# Tuning a nanobody against a YueH-like protein

The starting design was a 123-residue nanobody (VHH) seated on a largely helical face of a YueH-like family protein from Staphylococcaceae.

Target: MALLINKRFIDEGKTIDVYLFEALNNQIIIAIPDWFWSYQMAMTLDEETCFEAILMQLFVFKEEEEAESIASQLTDWIETYKKEKD

Starting nanobody: AVQLQASGGGFVQPGGSLRLSCAASGFIGSIAMMGWFRQAPGKEREFVSAINFKLDSAYYADSVKGRFTISRDNSKNTVYLQMNSLRAEDTATYYCAAFARVRGSRRGLDRYWGQGTQVTVSS

The predicted pose of the binder on its target:
């Protein structure tokens, strides 16, 4: 497992570091240490399913509109990585 | 027109059980997920549970894990929430929600809300 991408966004005035790792069996891991949260999913998910999977995870601790915005951003970074990997 | 019909609320003693149901109608095409949110008076609405229809996976708020189970009827756009070991803090109006995919969008979800059903847990 190797660090693939470190990205940042602003949440409630704070800079949040996001780390993406590729794991075995075509998996990707999203880690956000400031939230004590990580999530593993298959890189074979299409874009809409990737978004929905992430969104459901974020509903646990984010308001609905925030969750949608964050899920959209995470999906963008993942989809960009998939395209650059090819 | 899109409708969400929720039922199954009521008054129950601590430790009791209730089962909520929600039937969606009027949707053409694809519902991505359905689930439950709840709101107690004076508080913000909070997530309870949802199921994604494509992934066939269920998610739960930490406060309800192990006590609540969401399920769906595969032949209908209907979800159920089995609520066991109910506590006073579970008292709220429970809202069924559906998230439908917007045609021509890879990430567009339209949110639809039911009218809500009251769950009251008290001695």
């Amino acid at each position: 497992m190797a660090l693939l991408i470190n990205k940042r966004f602003i949440d409630e005035g704070k800079t949040i570091d996001v780390y993406l790792f590729e794991a075995l069996n075509n998996q990707i891991i999203i880690a956000i240490p400031d939230w004590f949260w990580s999530y593993q999913m298959a890189m074979t998910l299409d874009e809409e399913t990737c978004f929905e999977a992430i969104l459901m995870q974020l509903f646990v601790f984010k308001e609905e509109e925030e969750a949608e915005s964050i899920a959209s951003q995470l999906t963008d970074w993942i989809e960009t990585y998939k395209k650059e990997k090819d | 027109a899109v409708q969400l019909q929720a039922s199954g609320g009521g008054f129950v003693q601590p430790g009791g059980s209730l089962r909520l149901s929600c039937a969606a109608s009027g949707f053409i095409g694809s519902i991505a997920m359905m689930g439950w949110f709840r709101q107690a008076p004076g508080k913000e609405r909070e997530f309870v549970s949802a199921i994604n229809f494509k992934l066939d996976s269920a998610y739960y708020a930490d406060s309800v894990k192990g006590r609540f189970t969401i399920s769906r009827d595969n032949s209908k756009n209907t979800v159920y929430l089995q609520m066991n070991s109910l506590r006073a803090e579970d008292t709220a109006t429970y809202y069924c929600a559906a998230f439908a995919r917007v045609r021509g969008s890879r990430r567009g979800l339209d949110r639809y809300w039911g009218q809500g059903t009251q769950v009251t847990v008290s001695s």

Nothing here was measured in the lab: all structures and outcomes are computed predictions. Numbering is sequential along each chain rather than by an antibody scheme.

The nanobody's M33, F47, F99 and L109 covered a hydrophobic patch formed by target F51, M56, F59 and V60. Around it, binder R45, K54, R101, R106, R107 and R111 paired with acidic side chains. Every replacement below was made in the nanobody, on the current lead, meaning the best design up to that point.

## 1. K54→Q/R107→S

K54→Q/R107→S underperformed the starting design in silico. In CDR2, glutamine kept the hydrogen bond to target T49 but lost the salt bridge to D46. In CDR3, serine still touched target F51 but gave up arginine's contacts with E47, S72, T75 and D76. Either loss may have mattered in this background.

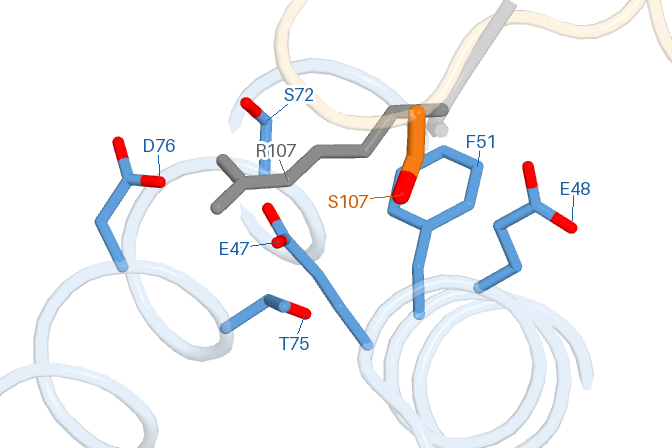
R107→S near target E47, F51, S72, T75 and D76, with the old side chain gray, the new one orange and target residues blue. Throughout, dashed lines are the polar contacts of just the one model drawn; only those that persist from model to model count as bonds in the text.

## 2. G29→P/R111→Y

G29→P/R111→Y was predicted to strengthen binding and became the current lead. CDR3 position 111 traded salt bridges to target E65 and E68 for packing against E64 and a hydrogen bond to E68. Position 29 made no lasting target contact either way, though proline may have stiffened CDR1. Neither replacement can be credited alone.

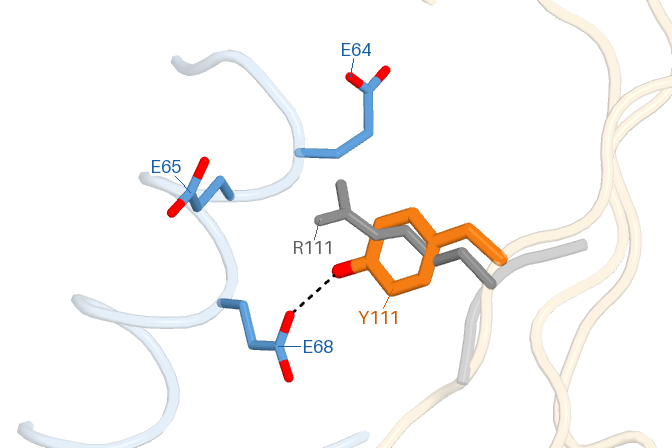
R111→Y beside target E64, E65 and E68.

## 3. R101→K/R106→Y

The CDR3 mutant R101→K/R106→Y underperformed the current lead by a wide margin in silico. Lysine held on to target E48 but lost the salt bridge to E52, while tyrosine lay against E47 and E48 without arginine's charge pairing to E47. Poorer electrostatic matching with this acidic cluster is a plausible cause.

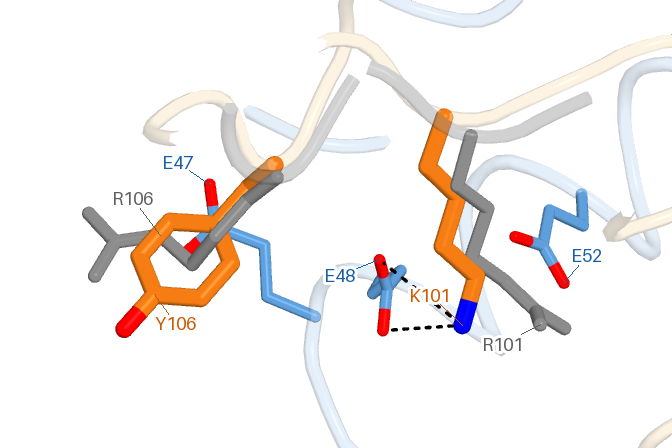
R101→K and R106→Y with target E47, E48 and E52.

## 4. R107→T/Y111→W

Predicted binding weakened sharply with R107→T/Y111→W. In the current lead, R107 bridged target E47 and D76, and binder Y111 hydrogen-bonded to target E68. Threonine is short and neutral, and tryptophan is bulkier than tyrosine and lacks its hydroxyl. The mutant could not be placed reliably, so the cause remained unclear.

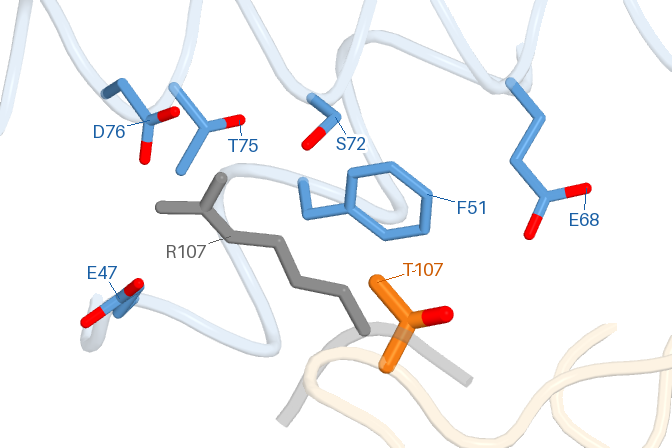
R107→T among target E47, F51, S72, T75 and D76.

## 5. S57→G/L109→N

S57→G/L109→N was also predicted to weaken binding greatly, and it gave no dependable binding geometry. Binder S57 had only grazed target M56, whereas binder L109 had rested on target F51. A polar amide probably suits that aromatic surface poorly, although glycine might also have loosened CDR2.

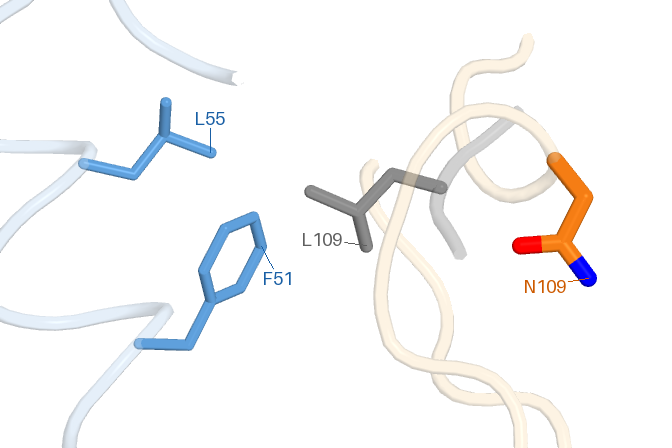
L109→N near target F51 and L55.

## 6. A50→S/F99→Y

With A50→S/F99→Y, the nanobody heavily underperformed in silico. A50 in CDR2 had sat against target M56, and F99 in CDR3 against target F59. Each replacement added a hydroxyl, which may be costly to bury at a nonpolar contact, but the modelled complex was too uncertain to check this.

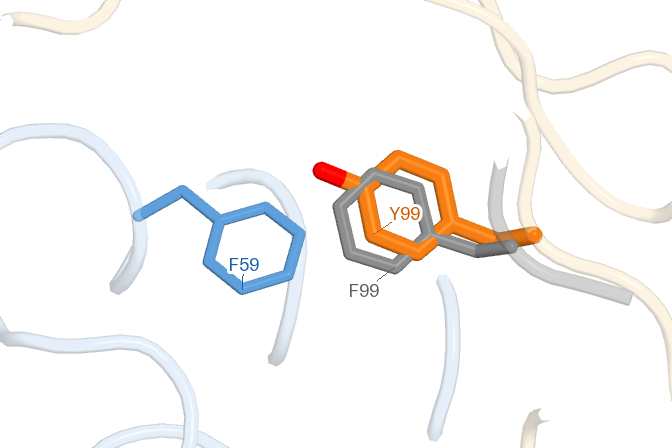
F99→Y next to target F59.

## 7. Y59→S/R107→Y

Y59→S/R107→Y roughly matched the current lead in silico and was not kept. Serine lost packing against target Q57 and V60 but stayed on M56 and hydrogen-bonded to its backbone. Tyrosine at 107 replaced the salt bridges to target E47 and D76 with hydrogen bonds and lay along F51, S72 and T75, perhaps covering much of arginine's role.

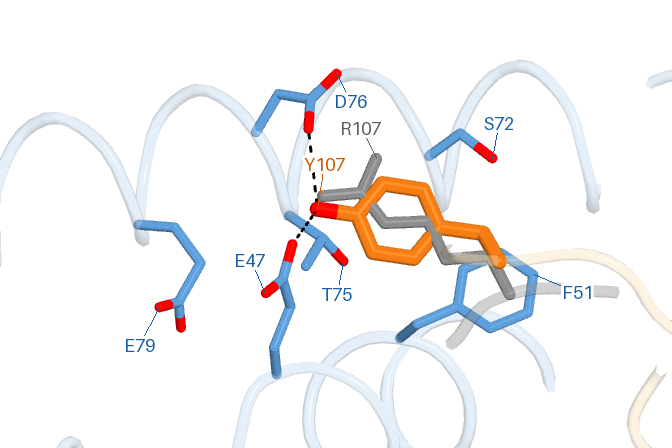
R107→Y with target E47, F51, S72, T75 and D76.

## 8. Y59→V

Y59→V outperformed the current lead in silico and was carried forward. This CDR2 position had touched target M56, Q57 and V60, and valine retained only M56. Some packing elsewhere also disappeared, so the contacts do not explain the gain. Valine's preference for β-strands is one possibility.

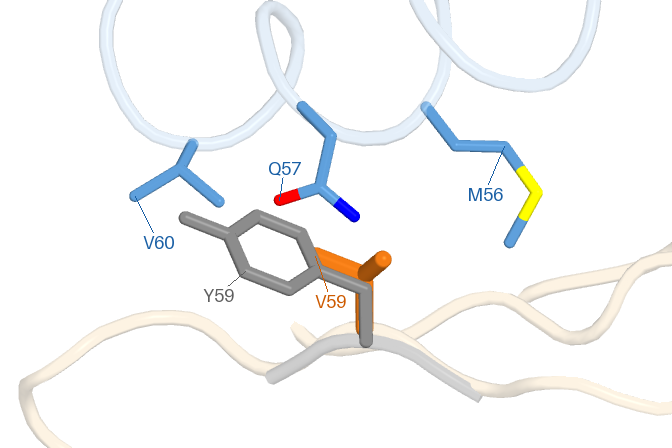
Y59→V beside target M56, Q57 and V60.

## 9. R101→F/R106→K

R101→F/R106→K was predicted to weaken binding. Lysine preserved the salt bridge to target E47, but phenylalanine could only lean on E48 and E52, where arginine had paired with their charges. Binder K54 also switched from target D46 to E52. A nonpolar ring between carboxylates is a likely liability, though it was not tested alone.

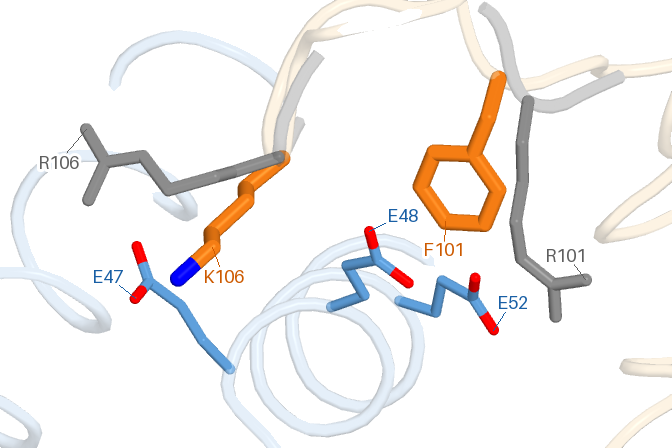
R101→F and R106→K near target E47, E48 and E52.

## 10. M33→I

M33→I left predicted binding about the same, and the current lead stayed. Like methionine, isoleucine at this CDR1 position contacted target E52 and M56, suggesting that another hydrophobic shape could fill the space.

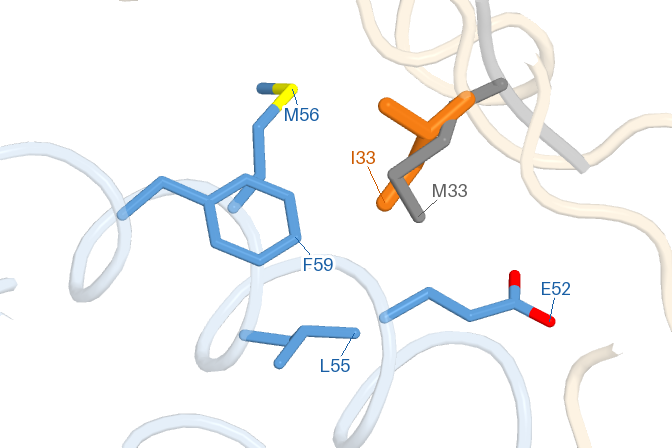
M33→I with target E52, L55, M56 and F59.

## 11. K54→A/G108→S

K54→A/G108→S made no clear difference in silico and was set aside. Alanine gave up the salt bridge to target D46 and the hydrogen bond to T49, while serine in CDR3 brushed target F51 and E68. The lysine's polar contacts appeared dispensable, unless small packing gains elsewhere compensated.

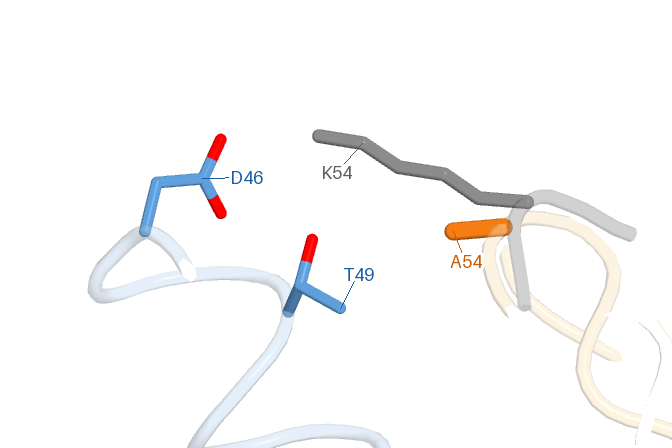
K54→A beside target D46 and T49.

## 12. M33→K

A large drop in predicted binding followed M33→K, and no trustworthy bound arrangement emerged. Although target E52 offered a possible charge partner, methionine had also lain against target M56. Since isoleucine was tolerated, the likely problem was burying a charge at the hydrophobic patch.

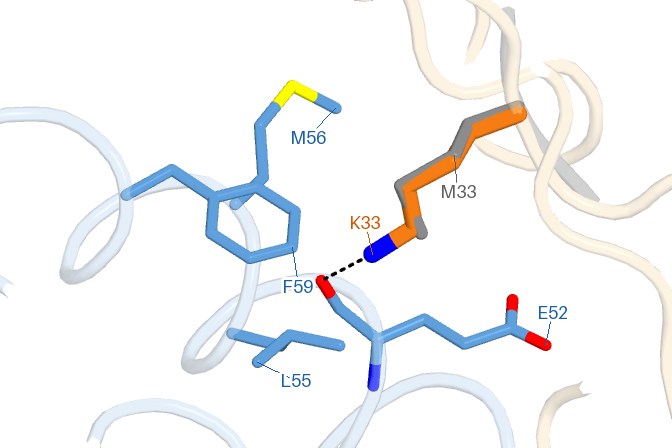
M33→K near target E52, L55, M56 and F59.

## 13. N52→L/A58→T

The CDR2 mutant N52→L/A58→T outperformed the current lead in silico and took its place. Leucine gave up asparagine's hydrogen bond to target E52 and nestled against E52, A53 and M56. Threonine only skimmed target M56 and Q57, which also gained packing from binder A50 and V59, respectively. Better nonpolar coverage may explain the gain, but the replacements were not separated.

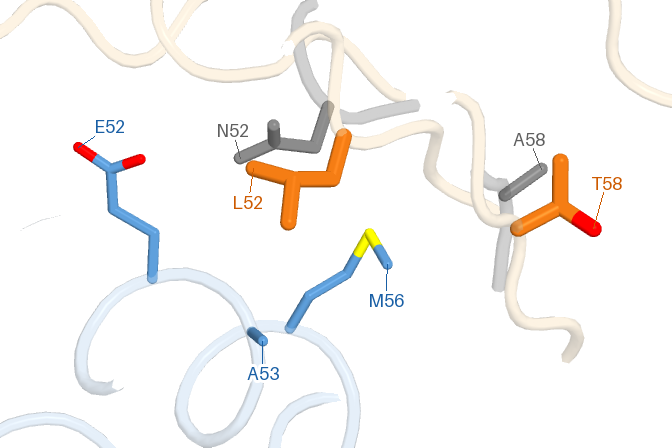
N52→L and A58→T with target E52, A53 and M56.

## 14. R107→Y

On its own, R107→Y was about neutral for predicted binding, so arginine stayed. Tyrosine again hydrogen-bonded to target E47 and D76 and covered F51, S72 and T75. Binder R106 picked up a salt bridge to target D76, possibly offsetting the lost charge.

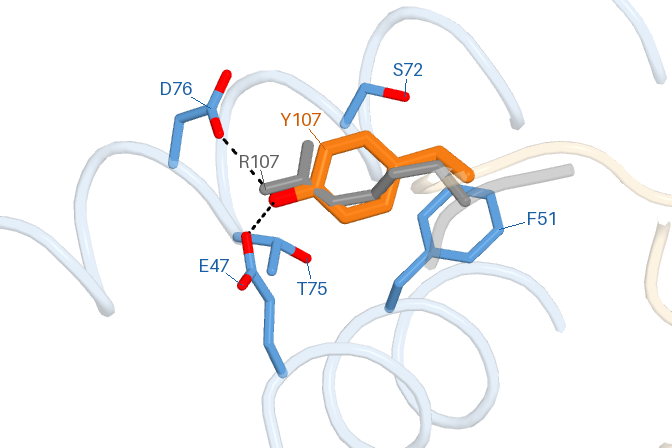
R107→Y among target E47, F51, S72, T75 and D76.

## 15. T58→P/R107→Y

T58→P/R107→Y underperformed in silico. Tyrosine behaved much as before, but proline lost threonine's light contact with target M56 and Q57, and binder V59 came off target Q57. Because R107→Y alone was neutral, proline was the probable cause, perhaps by distorting the backbone at the end of CDR2.

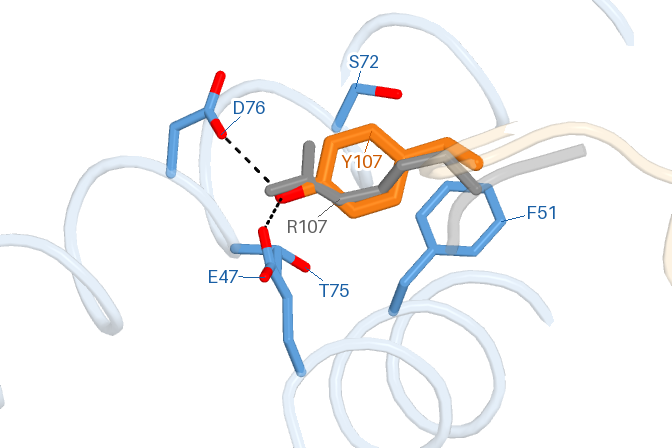
R107→Y beside target E47, F51, S72, T75 and D76.

## 16. T58→D/R101→H

Computed binding held roughly level with T58→D/R101→H, which was not adopted. Aspartate stayed at the fringe of target M56. Histidine lacked arginine's salt bridges but still lay against target E48 and hydrogen-bonded to E52, so a polar partner may suffice there.

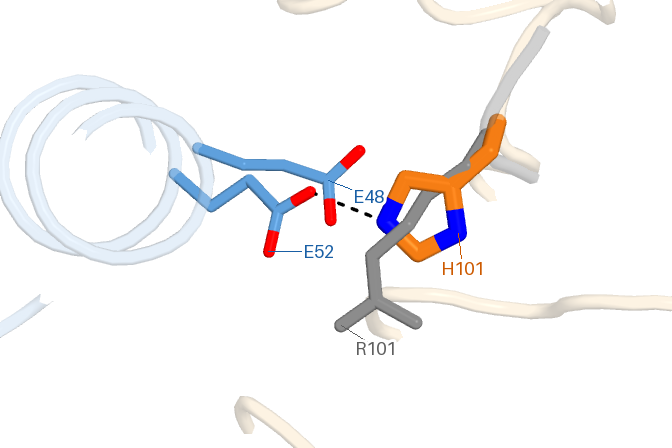
R101→H with target E48 and E52.

## 17. K54→A/R107→T

K54→A/R107→T performed on par with the current lead in silico and did not replace it. Salt bridges from these positions to target D46, E47 and D76 vanished, while threonine kept contact with F51 and a hydrogen bond to S72. Mutant 1 had lost the same charges and underperformed, so the background or the exact side chains apparently mattered. The result also cast suspicion on Y111→W in mutant 4, without isolating it.

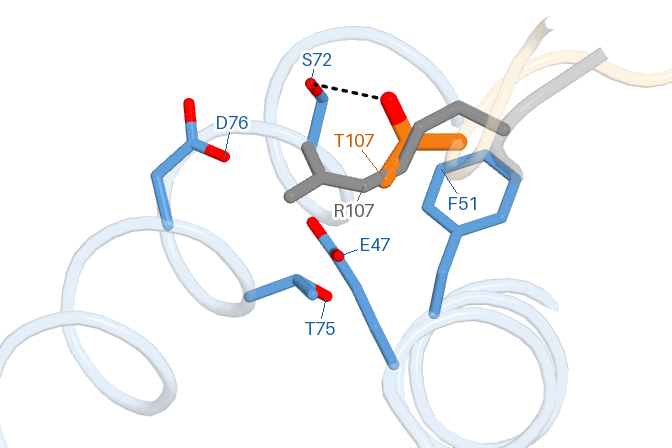
R107→T near target E47, F51, S72, T75 and D76.

## 18. S57→R/F99→L

S57→R/F99→L produced little change in predicted binding, leaving the current lead in place. Arginine made only glancing contact with target Y39 and M56. Leucine maintained the packing against target F59, joined by binder Y111, suggesting that position 99 did not require an aromatic ring.

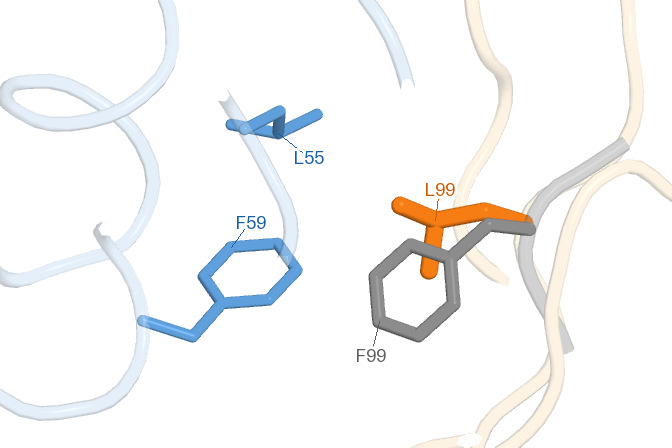
F99→L beside target L55 and F59.

## The resulting design and what the target favors

The best design was mutant 13, carrying G29→P/N52→L/A58→T/Y59→V/R111→Y. It far outperformed the starting nanobody in silico, and its interface was predicted with confidence.

Final nanobody: AVQLQASGGGFVQPGGSLRLSCAASGFIPSIAMMGWFRQAPGKEREFVSAILFKLDSTVYADSVKGRFTISRDNSKNTVYLQMNSLRAEDTATYYCAAFARVRGSRRGLDYYWGQGTQVTVSS

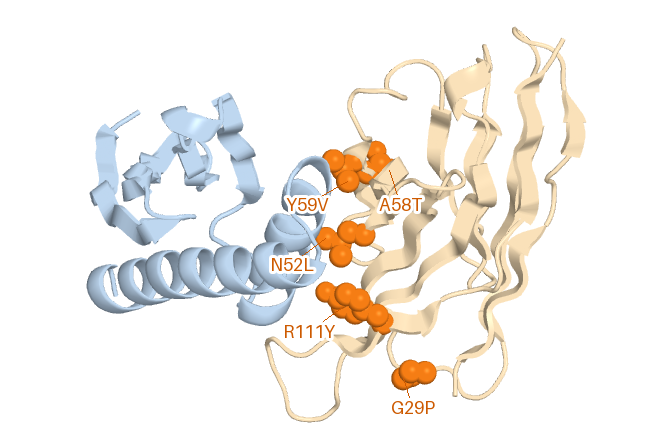
The final complex, with the target pale blue, the nanobody pale orange and side chains that differ from the start as orange spheres.

The predictions favor nonpolar coverage of the target's central patch: binder M33, A50, L52 and V59 around target M56, binder F47 and F99 on target F59, and binder L109 on target F51. Hydrophobic alternatives, isoleucine at 33 and leucine at 99, were tolerated.

At the acidic rim, they favor arginine or histidine at binder 101 facing target E48 and E52, arginine at 106 facing target E47, and tyrosine at 111 against target E64 and E68, though these preferences rest on paired replacements. Charge at binder 54 and 107 was optional in later leads, so a visible salt bridge need not be an important one.

The predictions argue against lysine at binder 33 and proline at 58. More tentatively, they disfavor polar groups at 50, 99 or 109, phenylalanine at 101 and tryptophan at 111.